User: Which surface of the chaperone NapD from Endozoicomonas does this antibody Fv cover?

Target: MTQAAEICAISGVVVRALPEQLTDVTRQLEALPGVEVHACDPQGKLVVTVEELPGEKLMVDRLTEINAVAGVLSAALIYAHQE

Starting design: VH: QVQLVQSGAEVKKPGSSVKVSCKASGGSFSPHILHWVRQAPGQGLEYLGYIFPGVDLTNYNEKFKGRVTITADKSTSTAYMELSSLRSEDTAVYYCARGLHYLTRKEGDYWGQGTMVTVSS VL: DVVMTQSPLSLPVTLGQPASISCRSSQSLVSSKGNTYLYWFQQRPGQSPRRLIYKASNRDSGVPDRFSGSGSGTDFTLKISRVEAEDVGVYYCMQSLYGMPTFGQGTKLEIK

Here is the predicted structure of the unmutated complex.
């Protein structure tokens, strides 16, 4: 039986971080539920996907958590994709 | 269906450059990481680098840093890999690929047909 | 860089028999949240590579169920339960947790 909140949205997020902290930032981001790091460059840009899991309300809460990671300067949504 | 079509085979002299194209069709272009991988004759796969066209994010294997440049043209949905200062050991089939590690739970696996680059005097 | 080591490098197999390919990484491929960033690819003669297994144990769409992936941490295995003629080719493991992706050396599967 399928749960009512089975619809999941996946958003692409660009995170800017301090270049010298990229390894630590990546580790912290990967620890967040529904968050995966897919790419980065030496200048501190990271491409991250954020999955809205059943029972979790808001992309805003995830972006807030991402921005709270030490070494993160900004996080911006670049696309939303519903699967 | 997503397709990746690469430019044709090239024969190059040592010291020159090669630019291989990879045109994507059948889906969106900008929100996907495109990877470049090569394979010398009789050898294994070697990773070169990637691009995320949506924000012009590029990164390169340190082995090739300074000789490889990866770019994209969003208006034509085409990525390019340019390798300069060619040597005979750069003789290989060069592949573009999408989905090597995925951005979504179900991102598919797509590879170009490969481009043979032969470096000989 | 994370070093990926495959064994055996050459694997002659009798049709219908099982085959097993090992891959070992120099570092754990498991993230703190428990995802395992290990992938298996198949390259048939004259063809582009194709992904078989993602995140250690998940078969890609269209991959026969005779292929299975297992393992955790640093040690991984690709198994083919009953080898068929179309399985001839080179098999690669790949990691994508650290830095640039890196591939194992490849295992050439041949029919005896």
């Amino acid at each position: 039986m399928t749960q009512a909140a089975e619809i999941c949205a996946i958003s692409g997020v660009v995170v800017r971080a301090l270049p010298e902290q990229l390894t630590d930032v990546t580790r912290q981001l990967e620890a967040l539920p529904g968050v995966e790091v897919h790419a980065c460059d030496p200048q501190g840009k990271l491409v991250v996907t954020v999955e809205e899991l059943p029972g979790e309300k808001l992309m805003v809460d995830r972006l807030t958590e991402i921005n709270a990671v030490a070494g993160v300067l900004s996080a911006a949504l670049i696309y939303a994709h519903q699967e | 269906q997503v397709q990746l079509v690469q430019s044709g085979a090239e024969v190059k002299k040592p010291g020159s450059s090669v630019k291989v194209s990879c045109k994507a069709s059948g889906g969106s272009f900008s929100p996907h990481i495109l990877h470049w991988v090569r394979q010398a004759p009789g050898q294994g796969l070697e990773y070169l680098g990637y691009i995320f066209p949506g924000v012009d994010l590029t990164n390169y294997n340190e082995k090739f840093k300074g000789r490889v440049t990866i770019t994209a043209d969003k208006s034509t949905s085409t990525a390019y890999m340019e390798l300069s200062s060619l040597r005979s050991e750069d003789t290989a089939v060069y592949y573009c690929a999408r989905g090597l590690h995925y951005l979504t739970r179900k991102e598919g696996d797509y590879w170009g047909q490969g481009t043979m680059v032969t470096v000989s005097s | 860089d994370v070093v990926m080591t495959q064994s055996p490098l050459s694997l002659p197999v009798t049709l219908g028999q099982p085959a097993s390919i090992s891959c070992r990484s120099s570092q754990s491929l498991v993230s703190s949240k428990g995802n395992t960033y290990l992938y298996w690819f198949q390259q048939r003669p004259g063809q582009s590579p194709r992904r078989l297994i993602y995140k250690a144990s998940n078969r890609d769409s269209g991959v026969p169920d005779r292929f299975s992936g297992s393992g955790s941490g640093t040690d991984f295995t690709l198994k083919i339960s009953r080898v068929e003629a179309e399985d001839v080719g080179v098999y690669y493991c790949m990691q994508s947790l650290y830095g640039m992706p890196t591939f194992g050396q490849g295992t050439k599967l041949e029919i005896k």

Advisor: It covers a group of strands, with neighbouring loops and part of a helix, where hydrophobic side chains lie among acidic ones and exposed backbone. All structures and shifts in binding here come from computation, not measurement. The prefixes H: and L: mark the binder's heavy and light chains, target residues have no prefix, and numbering is sequential along each chain.

User: What does the first step do, with phenylalanine in place of H:Asn59 and histidine in place of H:Thr104?

Advisor: Computed binding goes down sharply. H:Asn59, in CDR-H2, hydrogen-bonds to the Cys40 backbone and rests against Asp41, while H:Thr104, in CDR-H3, touches Ile10. The variant cannot be placed reliably on the target. Phenylalanine's side chain cannot make that hydrogen bond, and both new residues are bulkier, so either change could be responsible.

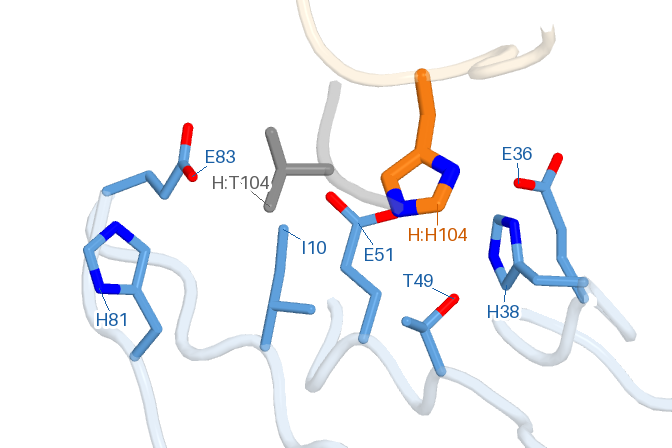
Histidine in place of H:Thr104 is laid onto the earlier pose, with the old side chain gray, the new one orange and target residues, including Ile10, His38 and Glu51, blue. In every panel, a dashed line is a polar contact in that particular model; the discussion ignores those that don't recur across predictions.

User: What about glutamine in place of H:Arg105?

Advisor: This is expected to be a much weaker binder than the start. The CDR-H3 arginine lies against Ile10 and forms a salt bridge with Glu51. Glutamine is long and polar but neutral, and no dependable pose emerges with it, which suggests that positive charge matters here.

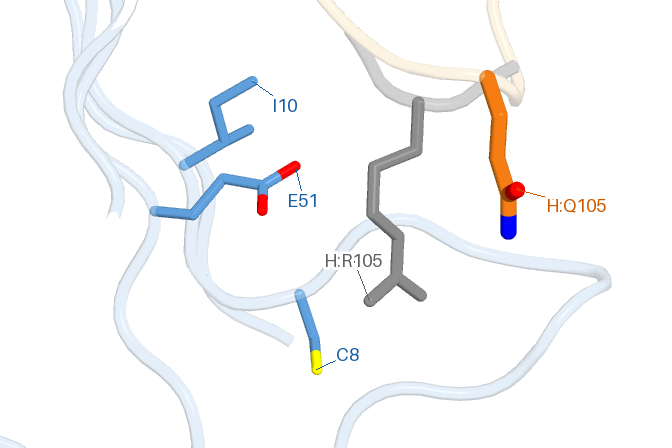
Glutamine in place of H:Arg105 is shown with Cys8, Ile10 and Glu51.

User: And isoleucine in place of H:Thr58?

Advisor: The predicted effect is positive, making this the best design so far. Both residues only graze Asp41 and Pro42 from CDR-H2. Elsewhere, H:Tyr102 gains packing against His38, so the benefit may be indirect; the contacts at the changed position do not explain it.

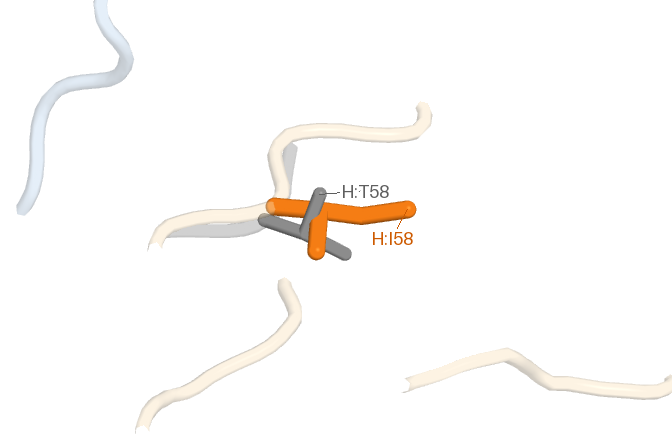
Isoleucine in place of H:Thr58 is shown with no target residue near enough to draw.

User: With H:Ile58 kept, how does glutamine in place of H:Arg105 fare?

Advisor: Again, computed binding goes down steeply. In this design the arginine's only contact is its salt bridge with Glu51, and the glutamine variant has no trustworthy placement. Lost charge remains a plausible cause, and the arginine stays.

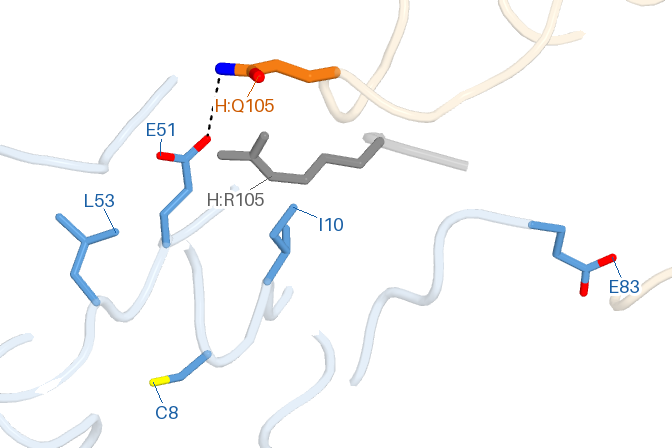
Glutamine in place of H:Arg105 appears with target residues including Ile10, Glu51 and Glu83.

User: What comes of isoleucine in place of H:Asp56 together with valine in place of H:Thr104?

Advisor: The pair is expected to reduce affinity and is dropped. In CDR-H2, the aspartate brushes Asp41 and Lys45, whereas isoleucine brushes only Lys45. H:Thr104 has no consistent contact in this design, and valine only just reaches Ile10 and Tyr79. H:Lys106 also loses its packing against Glu83. Two polar groups seem to be traded for very little hydrophobic contact, though the effects cannot be separated.

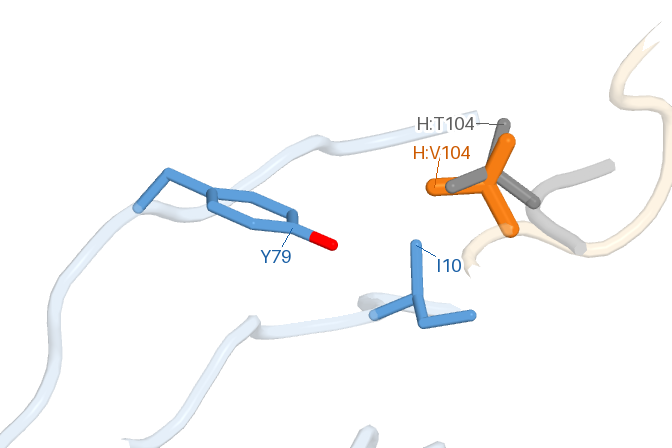
Valine in place of H:Thr104 is shown with Ile10 and Tyr79.

User: How about leucine in place of H:Gly54?

Advisor: Computed binding goes up, and the leucine is carried forward. Glycine makes no lasting contact from this CDR-H2 position, but leucine settles against Ile78 on a target strand. The gain probably comes from two hydrophobic side chains shielding each other from water.

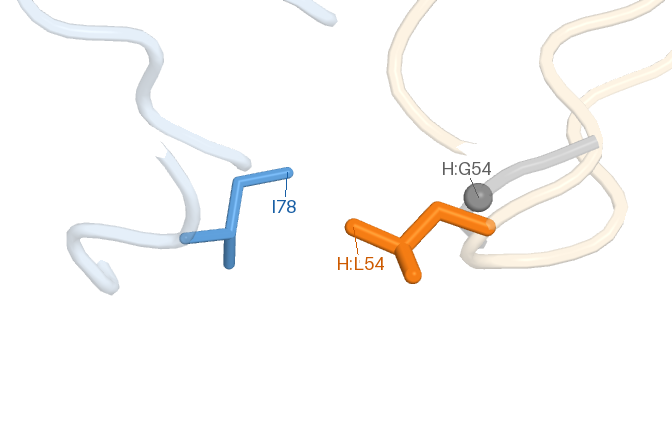
Leucine in place of H:Gly54 is shown beside Ile78.

User: On the light chain, what does isoleucine in place of L:Lys33 do?

Advisor: Its predicted effect is strongly negative. This CDR-L1 lysine sits by the end of the target helix, where it hydrogen-bonds to the backbone of Glu30 and Val35, lies against Glu30 and Leu32, and forms a salt bridge with Glu30. Isoleucine offers only packing against Glu30 and Ala31. A backbone hydrogen bond gained between H:Val55 and Lys45 apparently cannot offset the missing charged amino group, so the lysine stays.

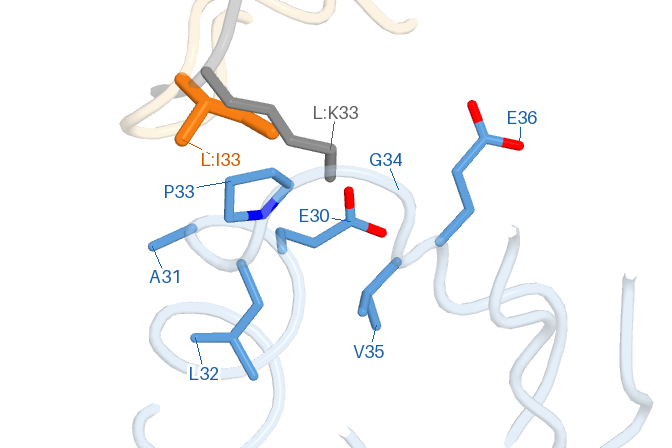
Isoleucine in place of L:Lys33 is shown with the stretch from Glu30 to Glu36.

User: What happens with leucine in place of H:Ile33 and glycine in place of H:Leu103?

Advisor: This step is expected to enhance affinity, and both changes join the best design so far. In CDR-H1, isoleucine touches His38, while leucine reaches both His38 and Ala39. Neither residue at the CDR-H3 position holds a steady contact. Elsewhere, H:Phe52 gains contact with His38, H:Leu57 meets Val47, and H:Val55 makes a backbone hydrogen bond to Lys45. The heavy chain may sit more snugly on the strands, but neither change can be credited alone.

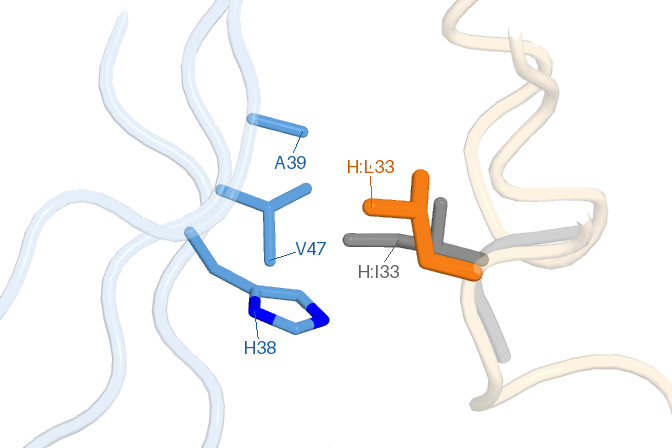
Leucine in place of H:Ile33 is shown with His38, Ala39 and Val47.

User: And leucine in place of L:Lys33?

Advisor: That variant is expected to be a far weaker binder. The lysine now hydrogen-bonds to the backbone of Glu30, Leu32 and Val35, alongside its salt bridge with Glu30. With leucine, the modelled pose is uncertain. Like isoleucine, its side chain has neither charge nor a hydrogen-bond donor, which likely accounts for both results.

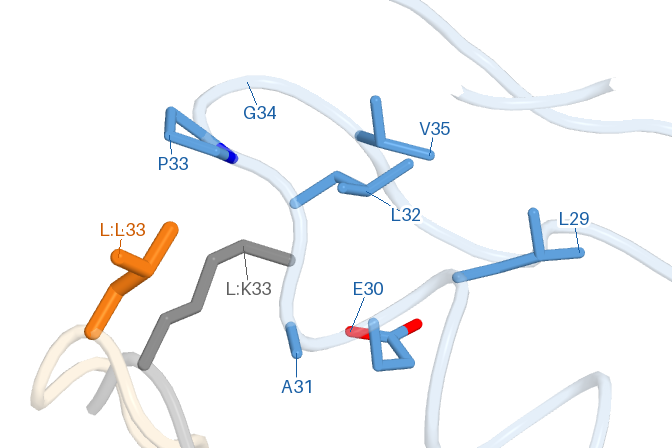
Leucine in place of L:Lys33 is laid onto the earlier pose beside Leu29 through Val35.

User: What follows from leucine in place of H:Phe52?

Advisor: Computed binding goes down, so phenylalanine remains. Its ring, in CDR-H2, spans His38 and Val47, whereas leucine retains only Val47. Being hydrophobic seems insufficient here: the broad, flat ring probably supplies the reach to cover both.

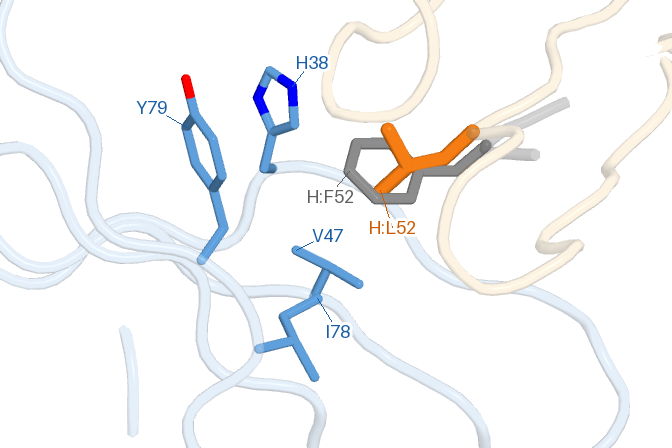
Leucine in place of H:Phe52 is shown with His38, Val47, Ile78 and Tyr79.

User: How does isoleucine in place of H:Leu54 fare alongside leucine in place of L:Lys33?

Advisor: Together they are expected to reduce affinity greatly. The original residues provide the packing against Ile78 and the polar network around Glu30, and the variant yields no reliable pose. The light-chain change has a large predicted cost by itself, so this step says little about the heavy-chain isoleucine. Neither is kept.

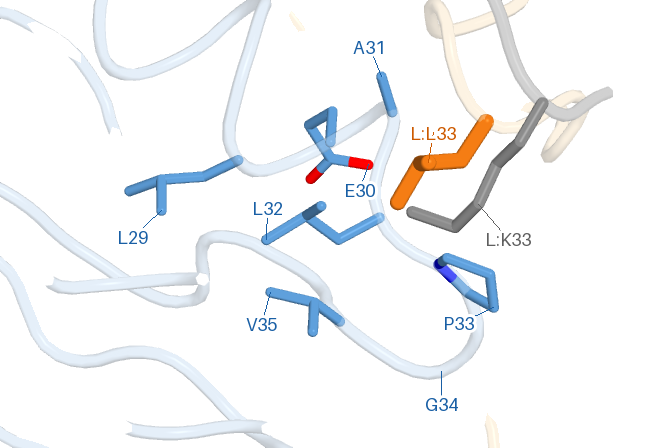
Leucine in place of L:Lys33 is overlaid on the earlier pose with target residues including Glu30, Leu32 and Val35.

User: What about aspartate in place of H:Leu57?

Advisor: The predicted effect is negative and large. This CDR-H2 leucine nestles among Ala39, Cys40, Asp41, Lys45, Leu46 and Val47. With aspartate, the antibody has no convincing placement. Burying a short, charged side chain there, close to the acidic Asp41, would probably sacrifice packing and add repulsion.

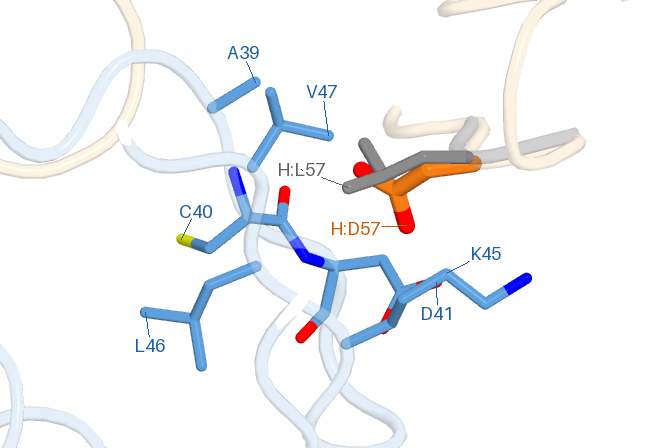
Aspartate in place of H:Leu57 is laid onto the earlier pose among Ala39 to Asp41 and Lys45 to Val47.

User: And arginine in place of H:Pro31?

Advisor: Computed binding is about unchanged, and proline stays. Both residues lean on Tyr79 from CDR-H1. Since such different side chains keep the same contact, the position appears tolerant, with no evident reward for added charge.

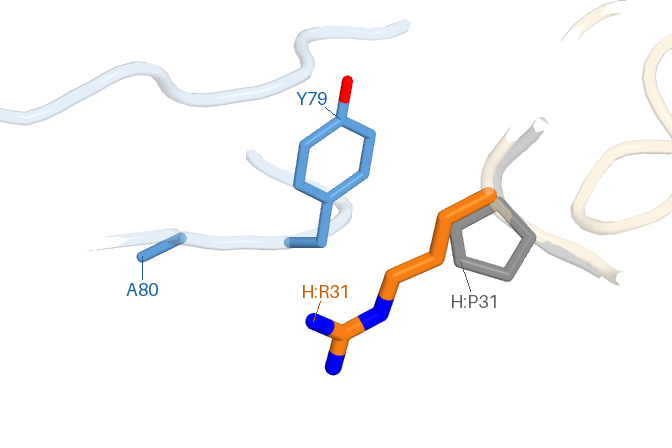
Arginine in place of H:Pro31 is shown with Tyr79 and Ala80.

User: What does glutamate in place of H:Arg105 do?

Advisor: Computed binding goes down a long way, and the change is discarded. In the best design so far, the arginine no longer has a stable target contact, and glutamate makes none either, so direct contacts do not explain this. Elsewhere, H:Phe52 loses His38, H:Val55 loses its backbone hydrogen bond to Lys45, and L:Tyr37 stops packing against Glu30. Taken with the glutamine results, this suggests that arginine may attract the acidic surface from a distance or support the shape of CDR-H3.

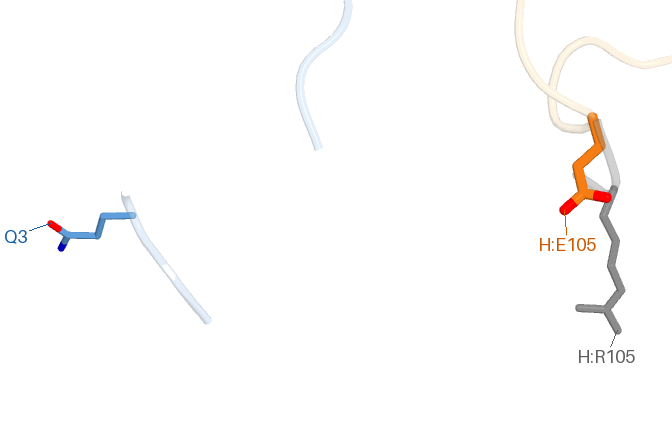
Glutamate in place of H:Arg105 is shown with Gln3.

User: How about methionine in place of H:Leu54?

Advisor: The predicted effect is roughly neutral, so leucine is retained. Methionine rests against Ile78 as leucine does. This spot seems to suit a hydrophobic side chain of adequate reach without demanding one exact shape.

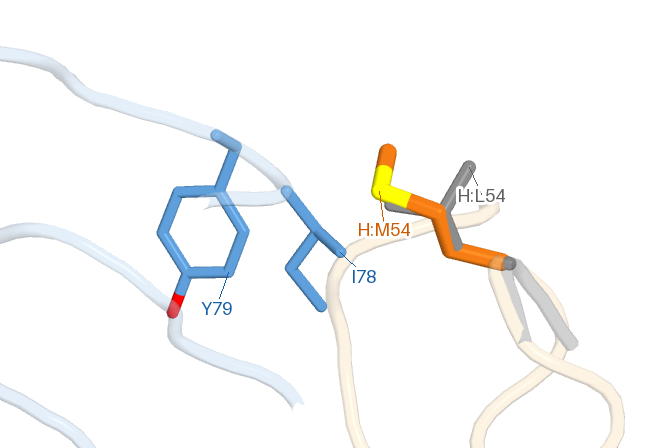
Methionine in place of H:Leu54 is shown with Ile78 and Tyr79.

User: What happens with asparagine in place of H:Leu33?

Advisor: Affinity is expected to stay about level, and leucine remains. Leucine covers His38 and Ala39, whereas asparagine touches His38 and hydrogen-bonds to both its backbone and its side chain. The Ala39 contact disappears, as does that between H:Leu57 and Val47. The new hydrogen bonds may roughly balance the lost packing.

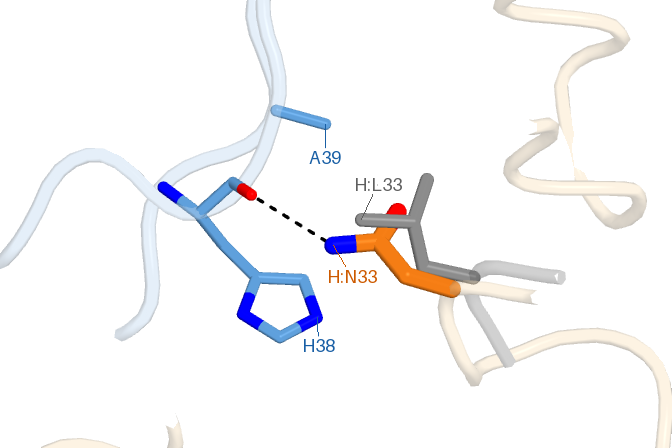
Asparagine in place of H:Leu33 is shown with His38 and Ala39.

User: And isoleucine in place of L:Lys33 in this design?

Advisor: It is expected to be a much weaker binder. Isoleucine cannot reproduce the lysine's salt bridge with Glu30 or its hydrogen bonds to the Glu30, Leu32 and Val35 backbone, and this time no clear pose emerges. The heavy-chain changes kept along the way apparently do not make that network dispensable.

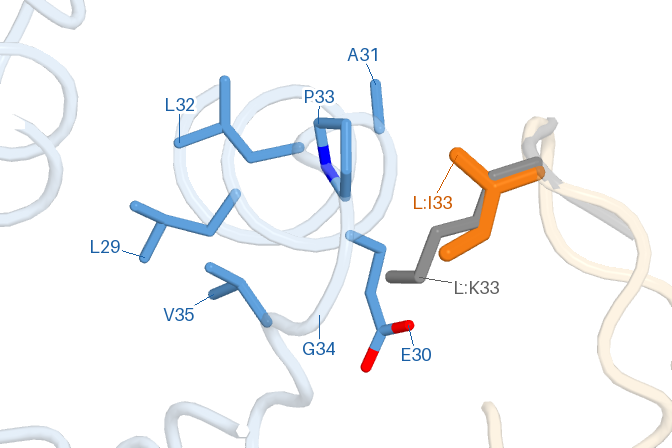
Isoleucine in place of L:Lys33 is laid onto the earlier pose beside Leu29 through Val35.

User: Which design is best overall?

Advisor: It is this one: VH: QVQLVQSGAEVKKPGSSVKVSCKASGGSFSPHLLHWVRQAPGQGLEYLGYIFPLVDLINYNEKFKGRVTITADKSTSTAYMELSSLRSEDTAVYYCARGLHYGTRKEGDYWGQGTMVTVSS VL: DVVMTQSPLSLPVTLGQPASISCRSSQSLVSSKGNTYLYWFQQRPGQSPRRLIYKASNRDSGVPDRFSGSGSGTDFTLKISRVEAEDVGVYYCMQSLYGMPTFGQGTKLEIK

It carries leucine in place of H:Ile33, leucine in place of H:Gly54, isoleucine in place of H:Thr58 and glycine in place of H:Leu103. It is expected to be a far stronger binder than the start, and its interface is modelled with confidence.

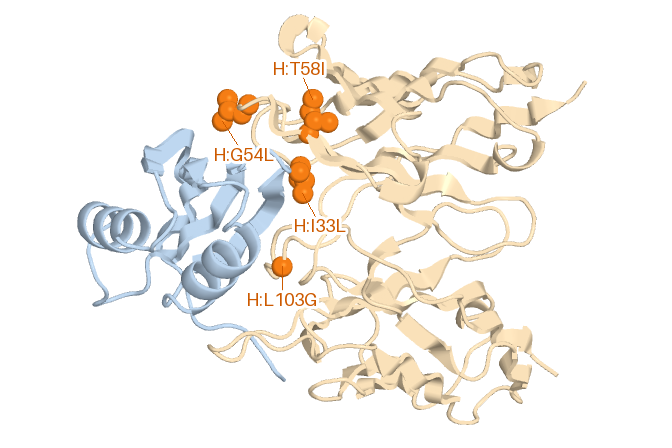
The whole final complex shows the target in pale blue, the binder in pale orange and the side chains that differ from the start as orange spheres.

User: So what does this target want from a binder?

Advisor: The predictions favor hydrophobic cover over the strands: leucine at H:57 among Ala39, Leu46 and Val47, an aromatic ring at H:52 across His38 and Val47, and leucine or methionine at H:54 against Ile78. Position H:33 can meet His38 with leucine or asparagine, and H:31 accepts proline or arginine. Isoleucine at H:58 is favored for unclear reasons.

They also favor lysine at L:33, which engages Glu30 and the nearby backbone, and arginine at H:105, even without a steady contact. Further modelled polar contacts, never tested individually, link H:Tyr50 and H:Asn59 to the Cys40 backbone, H:His101 to the His38 backbone, L:Tyr37 to Glu30, and L:Asn35 and L:Lys55 to Glu36.

The predictions argue against aliphatic residues at L:33, glutamine or glutamate at H:105, an acid at H:57, and trading the ring at H:52 for leucine.